# Nanobody mutations against a DUF985 domain-containing protein

The target, a DUF985 domain-containing protein: MSSLSAKKVKEILNLEPLQGEGGWFVQTYAATETIAAGQFGDNRYNGPRSTSTAIYYLLEPDTFSEMHCLASDEVFHHYLGGAVEMLQLHPDGRSETILIGPDLAAGQRPQVLVPRGVWQGSRLLQAEGFALLGCTVSPGFEFADYQSAPREELIAKWPNEAESIAKLTRG

The starting nanobody binder, numbered sequentially along its chain: QLQLVESGGGLVQAGGSMRLSCAASGFSLSGSAGWHRQAPGKQRELVAKIFNGGIYYDDSVKGRFTISRDNTKNTVYLQMNSLKVEDTAVYYCAANDIFSIDYKRYWGQGTQVTVSS

In silico complex, binder last:
């Protein structure tokens, strides 16, 4: 296929703006089988969850995925376009930067896990173009499980990442 | 002591309005917070959630309910307008201790909202 623009990808896949987090998305899959709210013996979920959900997710240079965390594991898959830089902030105080992309020799990885409870945010690495990703969440995503935090609270807990956090938060 | 306290529930006629409040002590509601409800015999469901850069509403309440917060009072509100009998439920405020490893979710005691025809 000759080069695809971000606009064309949004049209072909019927992507919509993702309120809050940022970027463009569409949910393509939600499993009909469910897991009961108390399946893991905790207060993690407010009700049953689909066993899995999947979305397309698109980033451009002037958008980013704001730092957030989920109650379920999330796997990112790189499909098209440029590399995406992801910051992960772990509950034990560690942080790491991961490049999501197809260039294995350059240290990019096309499949990246974000474990539940890990804060993550991301943006397109390059100054132009786009990236199209897939995101699978298991047990499936619901907004009840989406958490955000003020910039200053994230910086207080991960002070060595203050500049990166500032670039991946809206305040 | 981590605590969420709901208030503002009661009896209201269909078409009426009601405002719920949820005050937190021991942790901050400035990141994200939500209102859930549970009708008799049903699962607890998310009604509205406020978070950085956005607000989510369940389709059944869009245009009728408004979530807001006052960070100086560490309080989140649910303004409920054009109430319907099917809005009858116990309404719960929820927030998480999101910096812990396992996501402790805290619930208030709930406040009953009863909408009569």
């Amino acid at each position: 296929m000759s080069s695809l623009s971000a606009k064309k990808v949004k049209e072909i896949l019927n992507l919509e703006p993702l309120q809050g987090e940022g970027g463009w998305f569409v949910q393509t899959y939600a499993a009909t089988e469910t897991i009961a709210a108390g399946q893991f013996g905790d207060n993690r979920y407010n009700g049953p969850r689909s066993t899995s959900t999947a979305i397309y997710y698109l980033l451009e240079p002037d958008t980013f995925s704001e730092m957030h965390c989920l109650a379920s594991d999330e796997v990112f898959h790189h499909y098209l376009g440029g590399a995406v830089e992801m910051l992960q902030l772990h509950p034990d105080g560690r942080s790491e930067t991961i490049l999501i992309g197809p260039d294995l020799a350059a240290g990019q990885r096309p499949q990246v896990l974000v474990p539940r409870g890990v804060w993550q945010g991301s943006r397109l690495l390059q100054a132009e173009g786009f990236a199209l990703l897939g995101c699978t969440v298991s047990p499936g995503f619901e907004f009840a499980d989406y958490q955000s935090a003020p910039r200053e609270e994230l910086i207080a807990k991960w002070p060595n990442e203050a500049e990166s956090i500032a670039k991946l938060t809206r305040g | 002591q981590l605590q969420l306290v709901e208030s503002g529930g009661g009896l209201v006629q269909a078409g009426g309005s009601m405002r719920l409040s949820c005050a937190a002590s021991g942790f901050s509601l400035s990141g994200s917070a939500g209102w859930h409800r549970q009708a008799p015999g049903k699962q607890r469901e998310l009604v509205a959630k406020i978070f950085n850069g956005g607000i989510y509403y369940d389709d059944s309440v869009k245009g009728r309910f408004t979530i807001s917060r006052d960070n100086t009072k560490n309080t989140v509100y649910l303004q409920m307008n054009s109430l319907k009998v099917e809005d009858t439920a116990v309404y719960y405020c929820a927030a998480n201790d999101i910096f812990s490893i396992d996501y402790k979710r805290y619930w208030g005691q709930g406040t009953q909202v009863t909408v009569s025809s």

All structures here are modeled, and the effects on binding are estimates that no experiment has tested.

## K49M, F51L and R105K

Q: How does a mutant with K49M, F51L and R105K compare with the starting binder?

A: It is predicted to bind better and becomes the baseline. In CDR2, Met49 trades lysine's hydrogen bonds to the target backbone for packing on Ala144. Leu51 keeps target Tyr146 and exchanges Gly20 for Phe143. In CDR3, Lys105 loses arginine's salt bridge to target Asp145, while its backbone gains a hydrogen bond to Asn43. Nonpolar packing may suit this patch, but no single mutation can be credited.

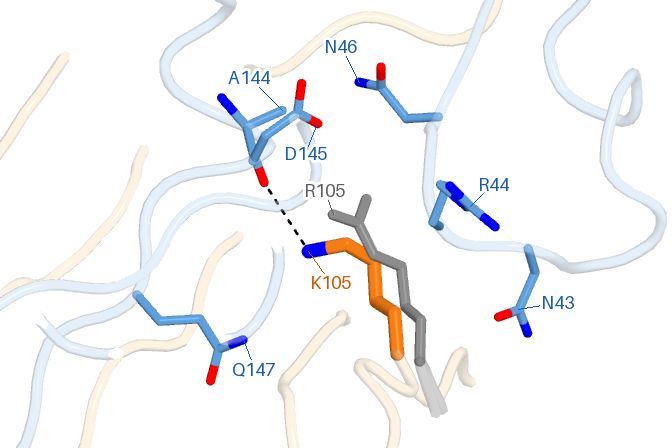
R105K near target Asn43, Ala144 and Asp145, with the old side chain gray, the new one orange and target residues blue. Each close-up shows one of several predicted models, with close polar atoms joined by dashes; a bond that most other predictions lack is treated as absent in the text.

## L51F, N52G and I98L

Q: What do L51F, N52G and I98L do to the baseline?

A: Predicted affinity falls sharply, so they are discarded. Gly52 keeps a backbone hydrogen bond to target Ser148 but loses asparagine's links to Glu66, Ala149 and Gly171. Phe51 adds target Gly20, and Leu98 in CDR3 exchanges target Glu153 for Gln147. The lost polar contacts may matter in this particular background.

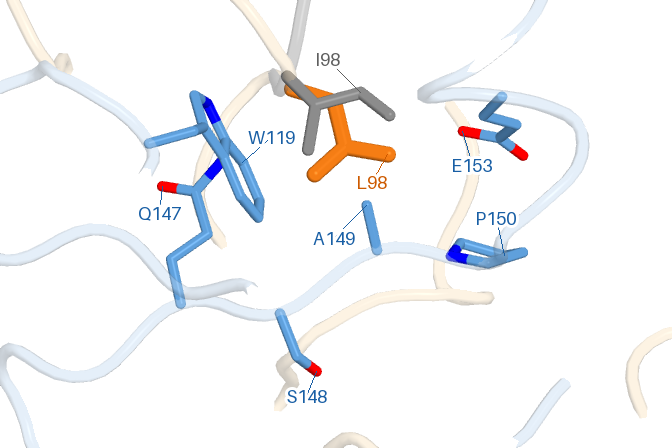
I98L beside target Trp119, Gln147, Ala149 and Glu153.

## N96G and I101M

Q: What follows from N96G and I101M in CDR3?

A: The mutant is predicted to bind far worse and is dropped. In the baseline, Asn96 rests against target Gln147, and Ile101 against target Pro91. The mutant cannot be placed reliably, so its contacts are unknown. Glycine may loosen the loop, or methionine may fit poorly.

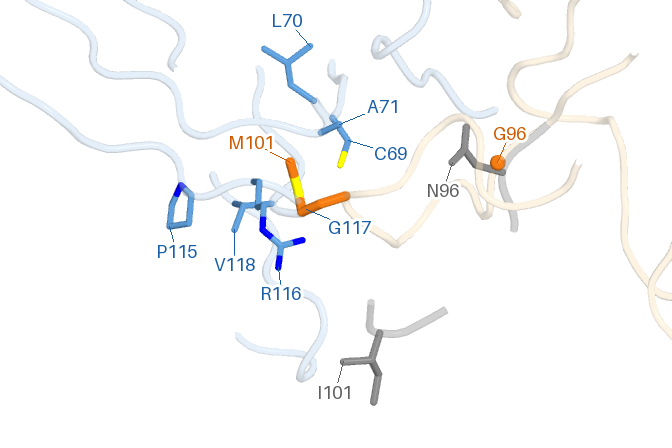
I101M and N96G overlaid on the baseline pose, near target Cys69, Ala71 and Arg116.

## I55T and Y103F

Q: How does the binder fare with I55T and Y103F?

A: Predicted affinity rises, and both mutations join the baseline. In CDR3, Phe103 gives up tyrosine's hydrogen bond to the target Asp145 backbone. It still packs against target Cys69, Leu70, Ala71 and Gln147, and adds Arg116 and Gly117. Binder position 55 only grazes target Gln19 before and after, so a better-seated ring is the likelier explanation, though it is not isolated.

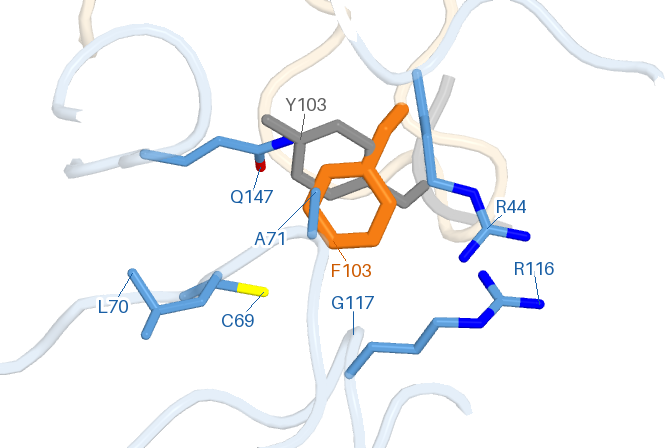
Y103F among target Cys69, Leu70, Ala71, Arg116 and Gly117.

## L51S, G53Q and D97T

Q: What is the effect of L51S, G53Q and D97T?

A: They are predicted to destabilize the complex greatly and are not kept. Baseline Leu51 lies against target Phe143 and Tyr146, while binder Gly53 and Asp97 make only marginal contact. No dependable pose emerges for the mutant. Serine plausibly offers those aromatic rings too little nonpolar surface, and glutamine may crowd CDR2.

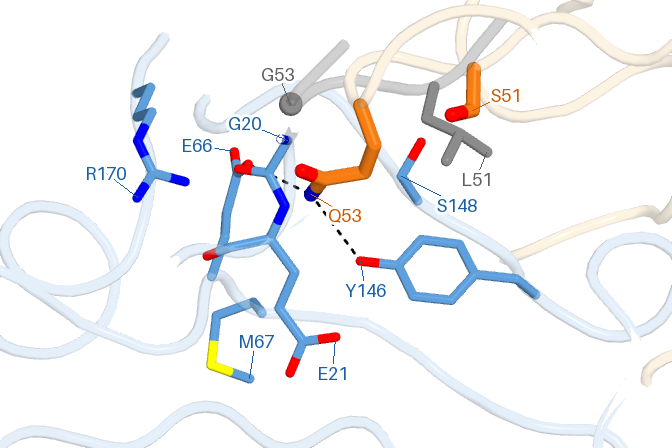
G53Q and L51S near target Gly20, Glu66, Tyr146 and Arg170.

## S28Y and I98Y

Q: Where does a mutant with S28Y and I98Y stand?

A: It comes out behind in the prediction, and the baseline stays. In CDR1, Ser28 only brushes target Glu153, and Tyr28 finds no lasting partner. Tyr98 keeps target Ala149 but leaves Trp119 for Pro150 and Glu153. The larger ring may fit less comfortably, though these contacts do not settle the cause.

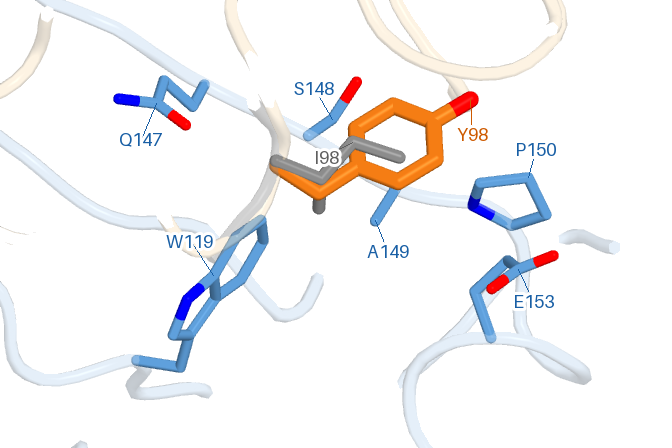
I98Y beside target Trp119, Ala149, Pro150 and Glu153.

## S30H and Y56E

Q: What happens with S30H in CDR1 and Y56E in CDR2?

A: Predicted affinity falls steeply, and neither is retained. His30 replaces serine's hydrogen bond to target Glu153 with packing on Pro150. Glu56 still meets target Phe143 but loses tyrosine's contact with Gln19. A carboxylate is probably a poor substitute for an aromatic ring beside phenylalanine, since shielding a charge from water is costly.

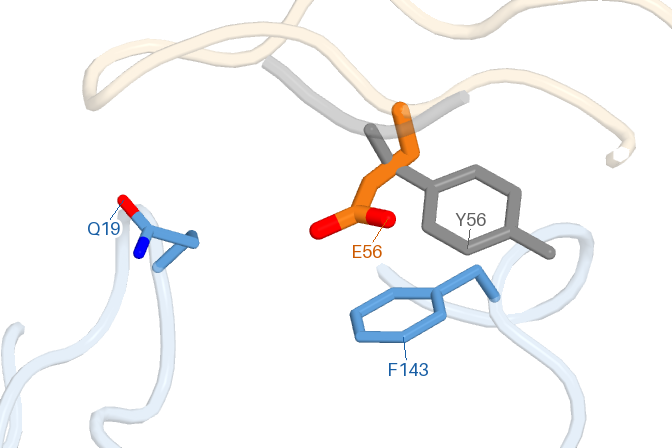
Y56E beside target Gln19 and Phe143.

## S30K and S32R

Q: How do S30K and S32R, both in CDR1, affect the complex?

A: They are predicted to destabilize it severely and are set aside. Lys30 loses the hydrogen bond to target Glu153. Arg32 bonds to the target backbone at Ala144 and Tyr146, but serine's backbone-to-backbone bond with target Ser148 disappears. The long side chains may disturb the loop's close fit by more than the new bonds repay.

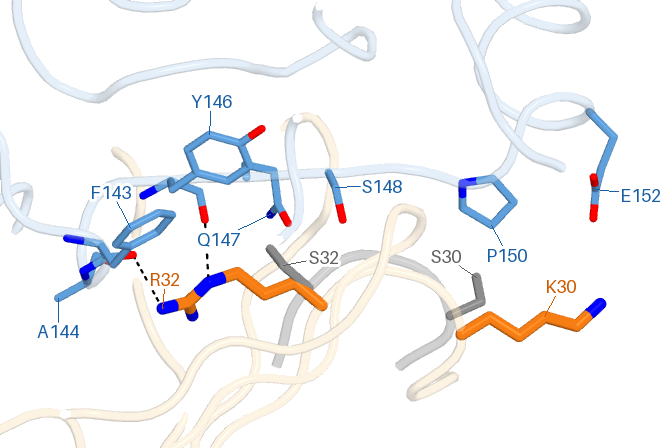
S32R and S30K near target Ala144, Tyr146, Ser148 and Pro150.

## S32Y, M49L and F103M

Q: What results from combining S32Y, M49L and F103M?

A: This mutant is predicted to bind much worse, so the baseline holds. Tyr32 packs against target Tyr146 and Gln147 but lacks the backbone bond to Ser148. Leu49 preserves contact with target Phe143, while Met103 loses target Arg116 and Gly117. Bulk at binder position 32 and the missing flat ring at 103 could both contribute.

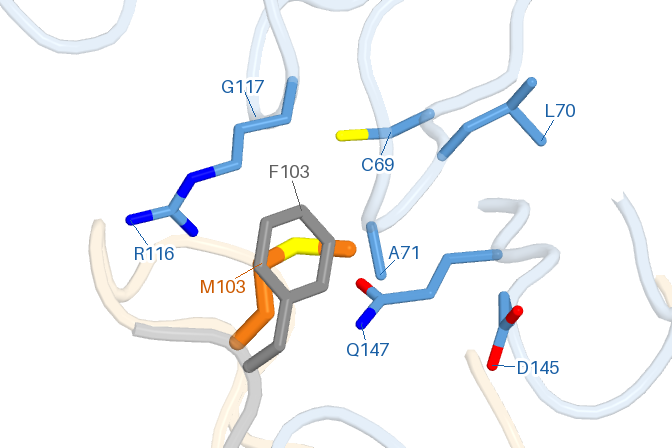
F103M among target Cys69, Leu70, Ala71 and Gln147.

## S32I and G54Y

Q: How does the pair S32I and G54Y perform?

A: It comes out far behind in the prediction and is discarded. Baseline Ser32 sits against target Gln147 and pairs with the Ser148 backbone, while Gly54 in CDR2 skims target Gly20. The mutant's placement is too uncertain to assign contacts. Both positions may have little tolerance for large side chains.

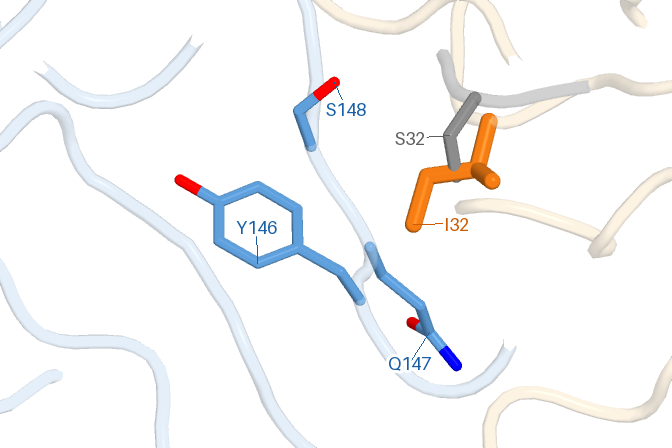
S32I overlaid on the baseline pose, beside target Tyr146, Gln147 and Ser148.

## S30T and N52G

Q: What do S30T and N52G do together?

A: Predicted affinity falls, leaving the baseline unchanged. Thr30 preserves the hydrogen bond to target Glu153 and adds packing on Pro150. Gly52 again forfeits target Glu66, Ala149 and Gly171. Because threonine retains serine's contact, removal of the asparagine side chain is the more plausible cause here.

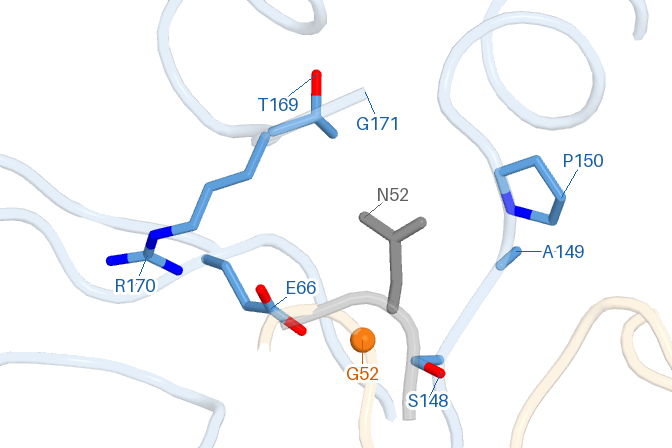
N52G near target Glu66, Ser148, Ala149 and Gly171.

## M49I and F99L

Q: What is the outcome of M49I and F99L?

A: The mutant is predicted to bind far worse and is not carried forward. In CDR3, Phe99 spans target Trp119, Glu153, Leu154, Lys157 and Trp158, whereas Leu99 reaches only Lys157 and Trp158. Ile49 scarcely meets target Phe143, which methionine packs against. Both replacements remain hydrophobic, suggesting that shape and reach matter too.

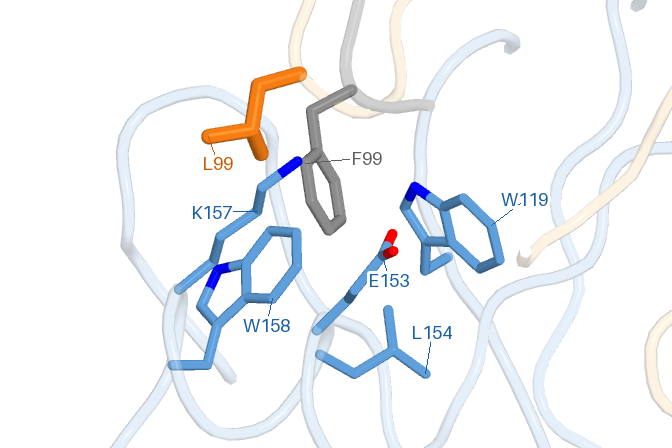
F99L beside target Trp119, Leu154, Lys157 and Trp158.

## M49K, I98L and F99Y

Q: How does the baseline respond to M49K, I98L and F99Y?

A: There is a large fall in predicted affinity, and none is kept. Lys49 exchanges packing on target Phe143 for hydrogen bonds to the nearby backbone, and Leu98 adds target Glu153. Tyr99 loses phenylalanine's broad packing, retaining only faint contact with target Glu153 and Lys157. Its hydroxyl may be hard to accommodate in this largely nonpolar site.

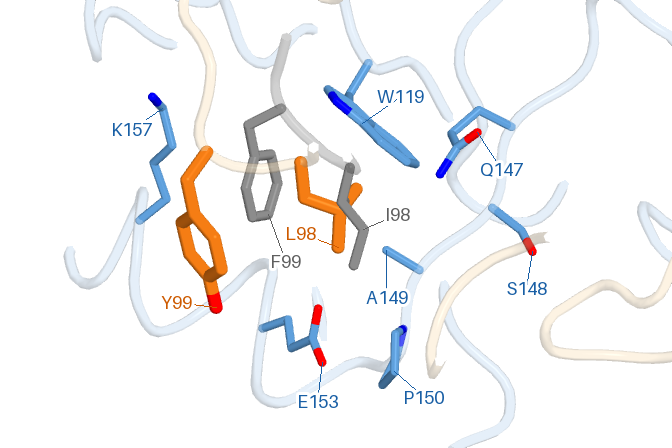
I98L and F99Y near target Trp119, Ala149, Glu153 and Lys157.

## M49V and T55E

Q: What changes with M49V and T55E in CDR2?

A: They are predicted to destabilize the complex and are dropped. The shorter Val49 hardly reaches methionine's partner, target Phe143. Glu55, like threonine, only brushes target Gln19. Reduced packing is a reasonable explanation, although an effect of the added charge cannot be excluded.

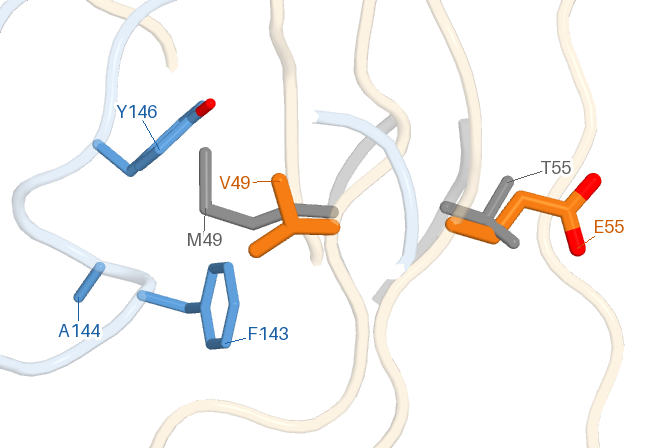
M49V and T55E, with target Phe143, Ala144 and Tyr146.

## G53S and D97L

Q: Where do G53S and D97L leave the binder?

A: It comes out ahead in the prediction and becomes the baseline. Where glycine makes little contact, Ser53 hydrogen-bonds to target Glu66 and the Gly20 backbone, and packs against Arg170. Binder position 97 remains at the fringe of target Gln147. Some packing elsewhere goes, including that of binder Phe103 on target Arg116, while binder Phe99 gains target Ala149. Serine's small hydroxyl offers the clearest explanation, but removing aspartate's charge may also help.

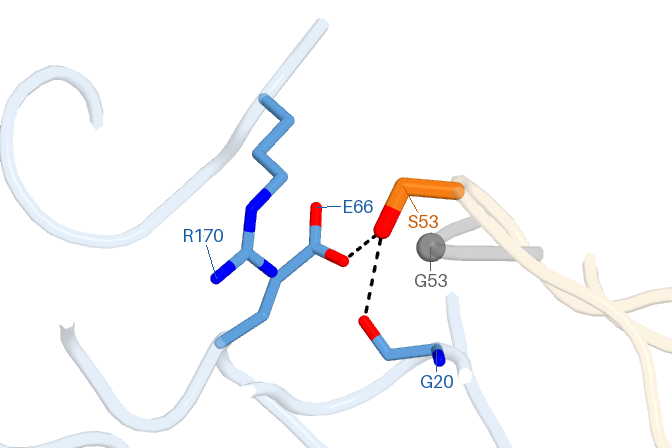
G53S among target Gly20, Glu66 and Arg170.

## M49K, N52G and I98L

Q: What do M49K, N52G and I98L do in this background?

A: Predicted affinity is about the same, and the baseline is retained. Lys49 again trades packing for hydrogen bonds to the target backbone. Gly52 loses target Glu66, Ala149 and Gly171, while Leu98 packs against target Ala149 and Glu153. Binder Ser53 adds a backbone bond to target Glu66, and binder Leu51 gains target Gly20 and Phe143, which may compensate. Each mutation appears in earlier mutants that fall behind, so its effect may depend on its companions.

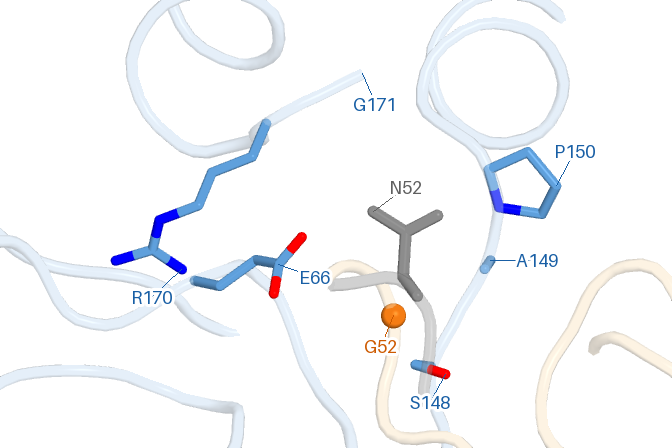
N52G near target Glu66, Ser148, Arg170 and Gly171.

## S53N, G54R and T55I

Q: How do the adjacent CDR2 mutations S53N, G54R and T55I fare?

A: They are predicted to destabilize the complex strongly and are not adopted. Asn53 keeps a hydrogen bond to target Glu66 but loses Gly20 and Arg170, and binder Asn52 loses its own bond to Glu66. Arg54 gains target Gln19 and Phe143, while Ile55 has no consistent partner. Larger residues may distort this turn despite the new contacts.

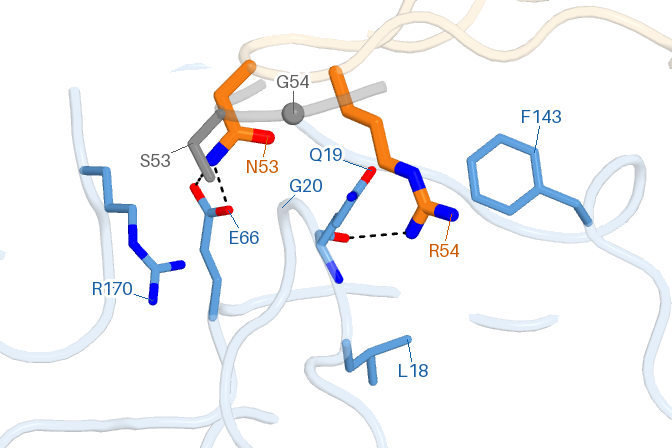
S53N and G54R near target Gln19, Gly20, Glu66 and Phe143.

## L51Q and F99N

Q: What comes of L51Q and F99N?

A: The mutant is predicted to bind much worse, and the baseline stands. Leu51 normally rests on target Tyr146, and Phe99 on the target patch around Trp119, Leu154 and Trp158. The mutant yields no trustworthy pose, but polar amides probably cannot replace that hydrophobic packing.

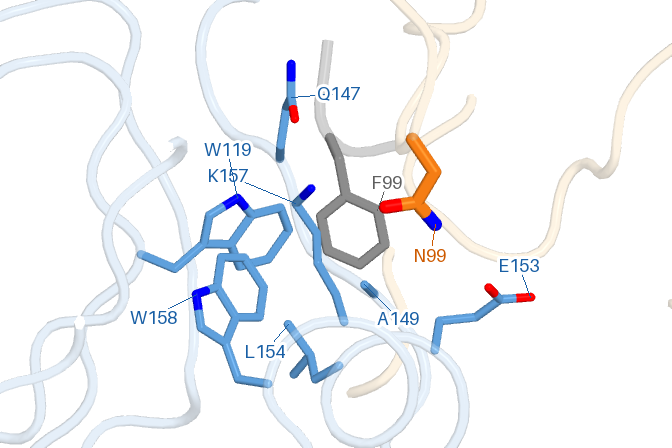
F99N overlaid on the baseline pose, near target Trp119, Leu154 and Trp158.

## The resulting design

The best design overall carries K49M, F51L, G53S, I55T, D97L, Y103F and R105K. It is predicted to bind far better than the start, and its interface is modeled with confidence.

Its sequence: QLQLVESGGGLVQAGGSMRLSCAASGFSLSGSAGWHRQAPGKQRELVAMILNSGTYYDDSVKGRFTISRDNTKNTVYLQMNSLKVEDTAVYYCAANLIFSIDFKKYWGQGTQVTVSS

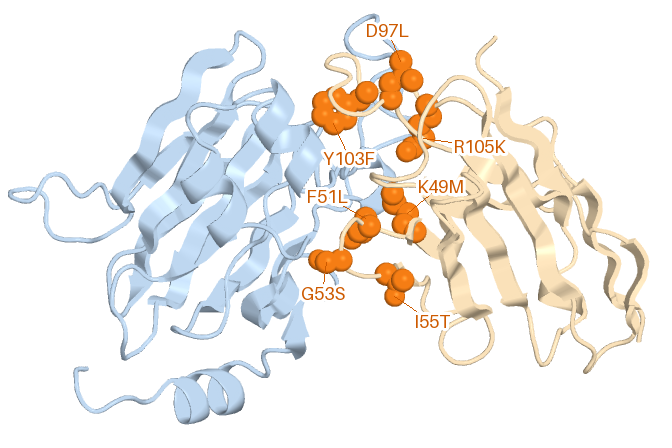
The whole final complex, with the target pale blue, the binder pale orange and side chains that differ from the start as orange spheres.

## What this target wants from a binder

The predictions favor two phenylalanine anchors in CDR3. Binder Phe99 covers the target patch around Trp119, Leu154, Lys157 and Trp158, while binder Phe103 sits against target Cys69, Leu70, Ala71 and Gln147.

Around target Phe143, Ala144 and Tyr146, they favor nonpolar or aromatic side chains, supplied by binder Leu46, Met49, Leu51 and Tyr56. Lysine at binder position 49, which bonds to the target backbone, is tolerated in one combination.

Small polar residues complete the modeled interface. Binder Ser32 bonds to the target backbone at Tyr146 and Ser148, and binder Asn52 and Ser53 both engage target Glu66. Asn52 may be less important once Ser53 is present.

On the binder, the predictions argue against bulk at 32, 53 and 54, polar replacements at 51, a negative charge at 56, short branched residues at 49, and smaller or more polar residues at 99. Every mutant changes several positions at once, so these preferences are inferences from combinations.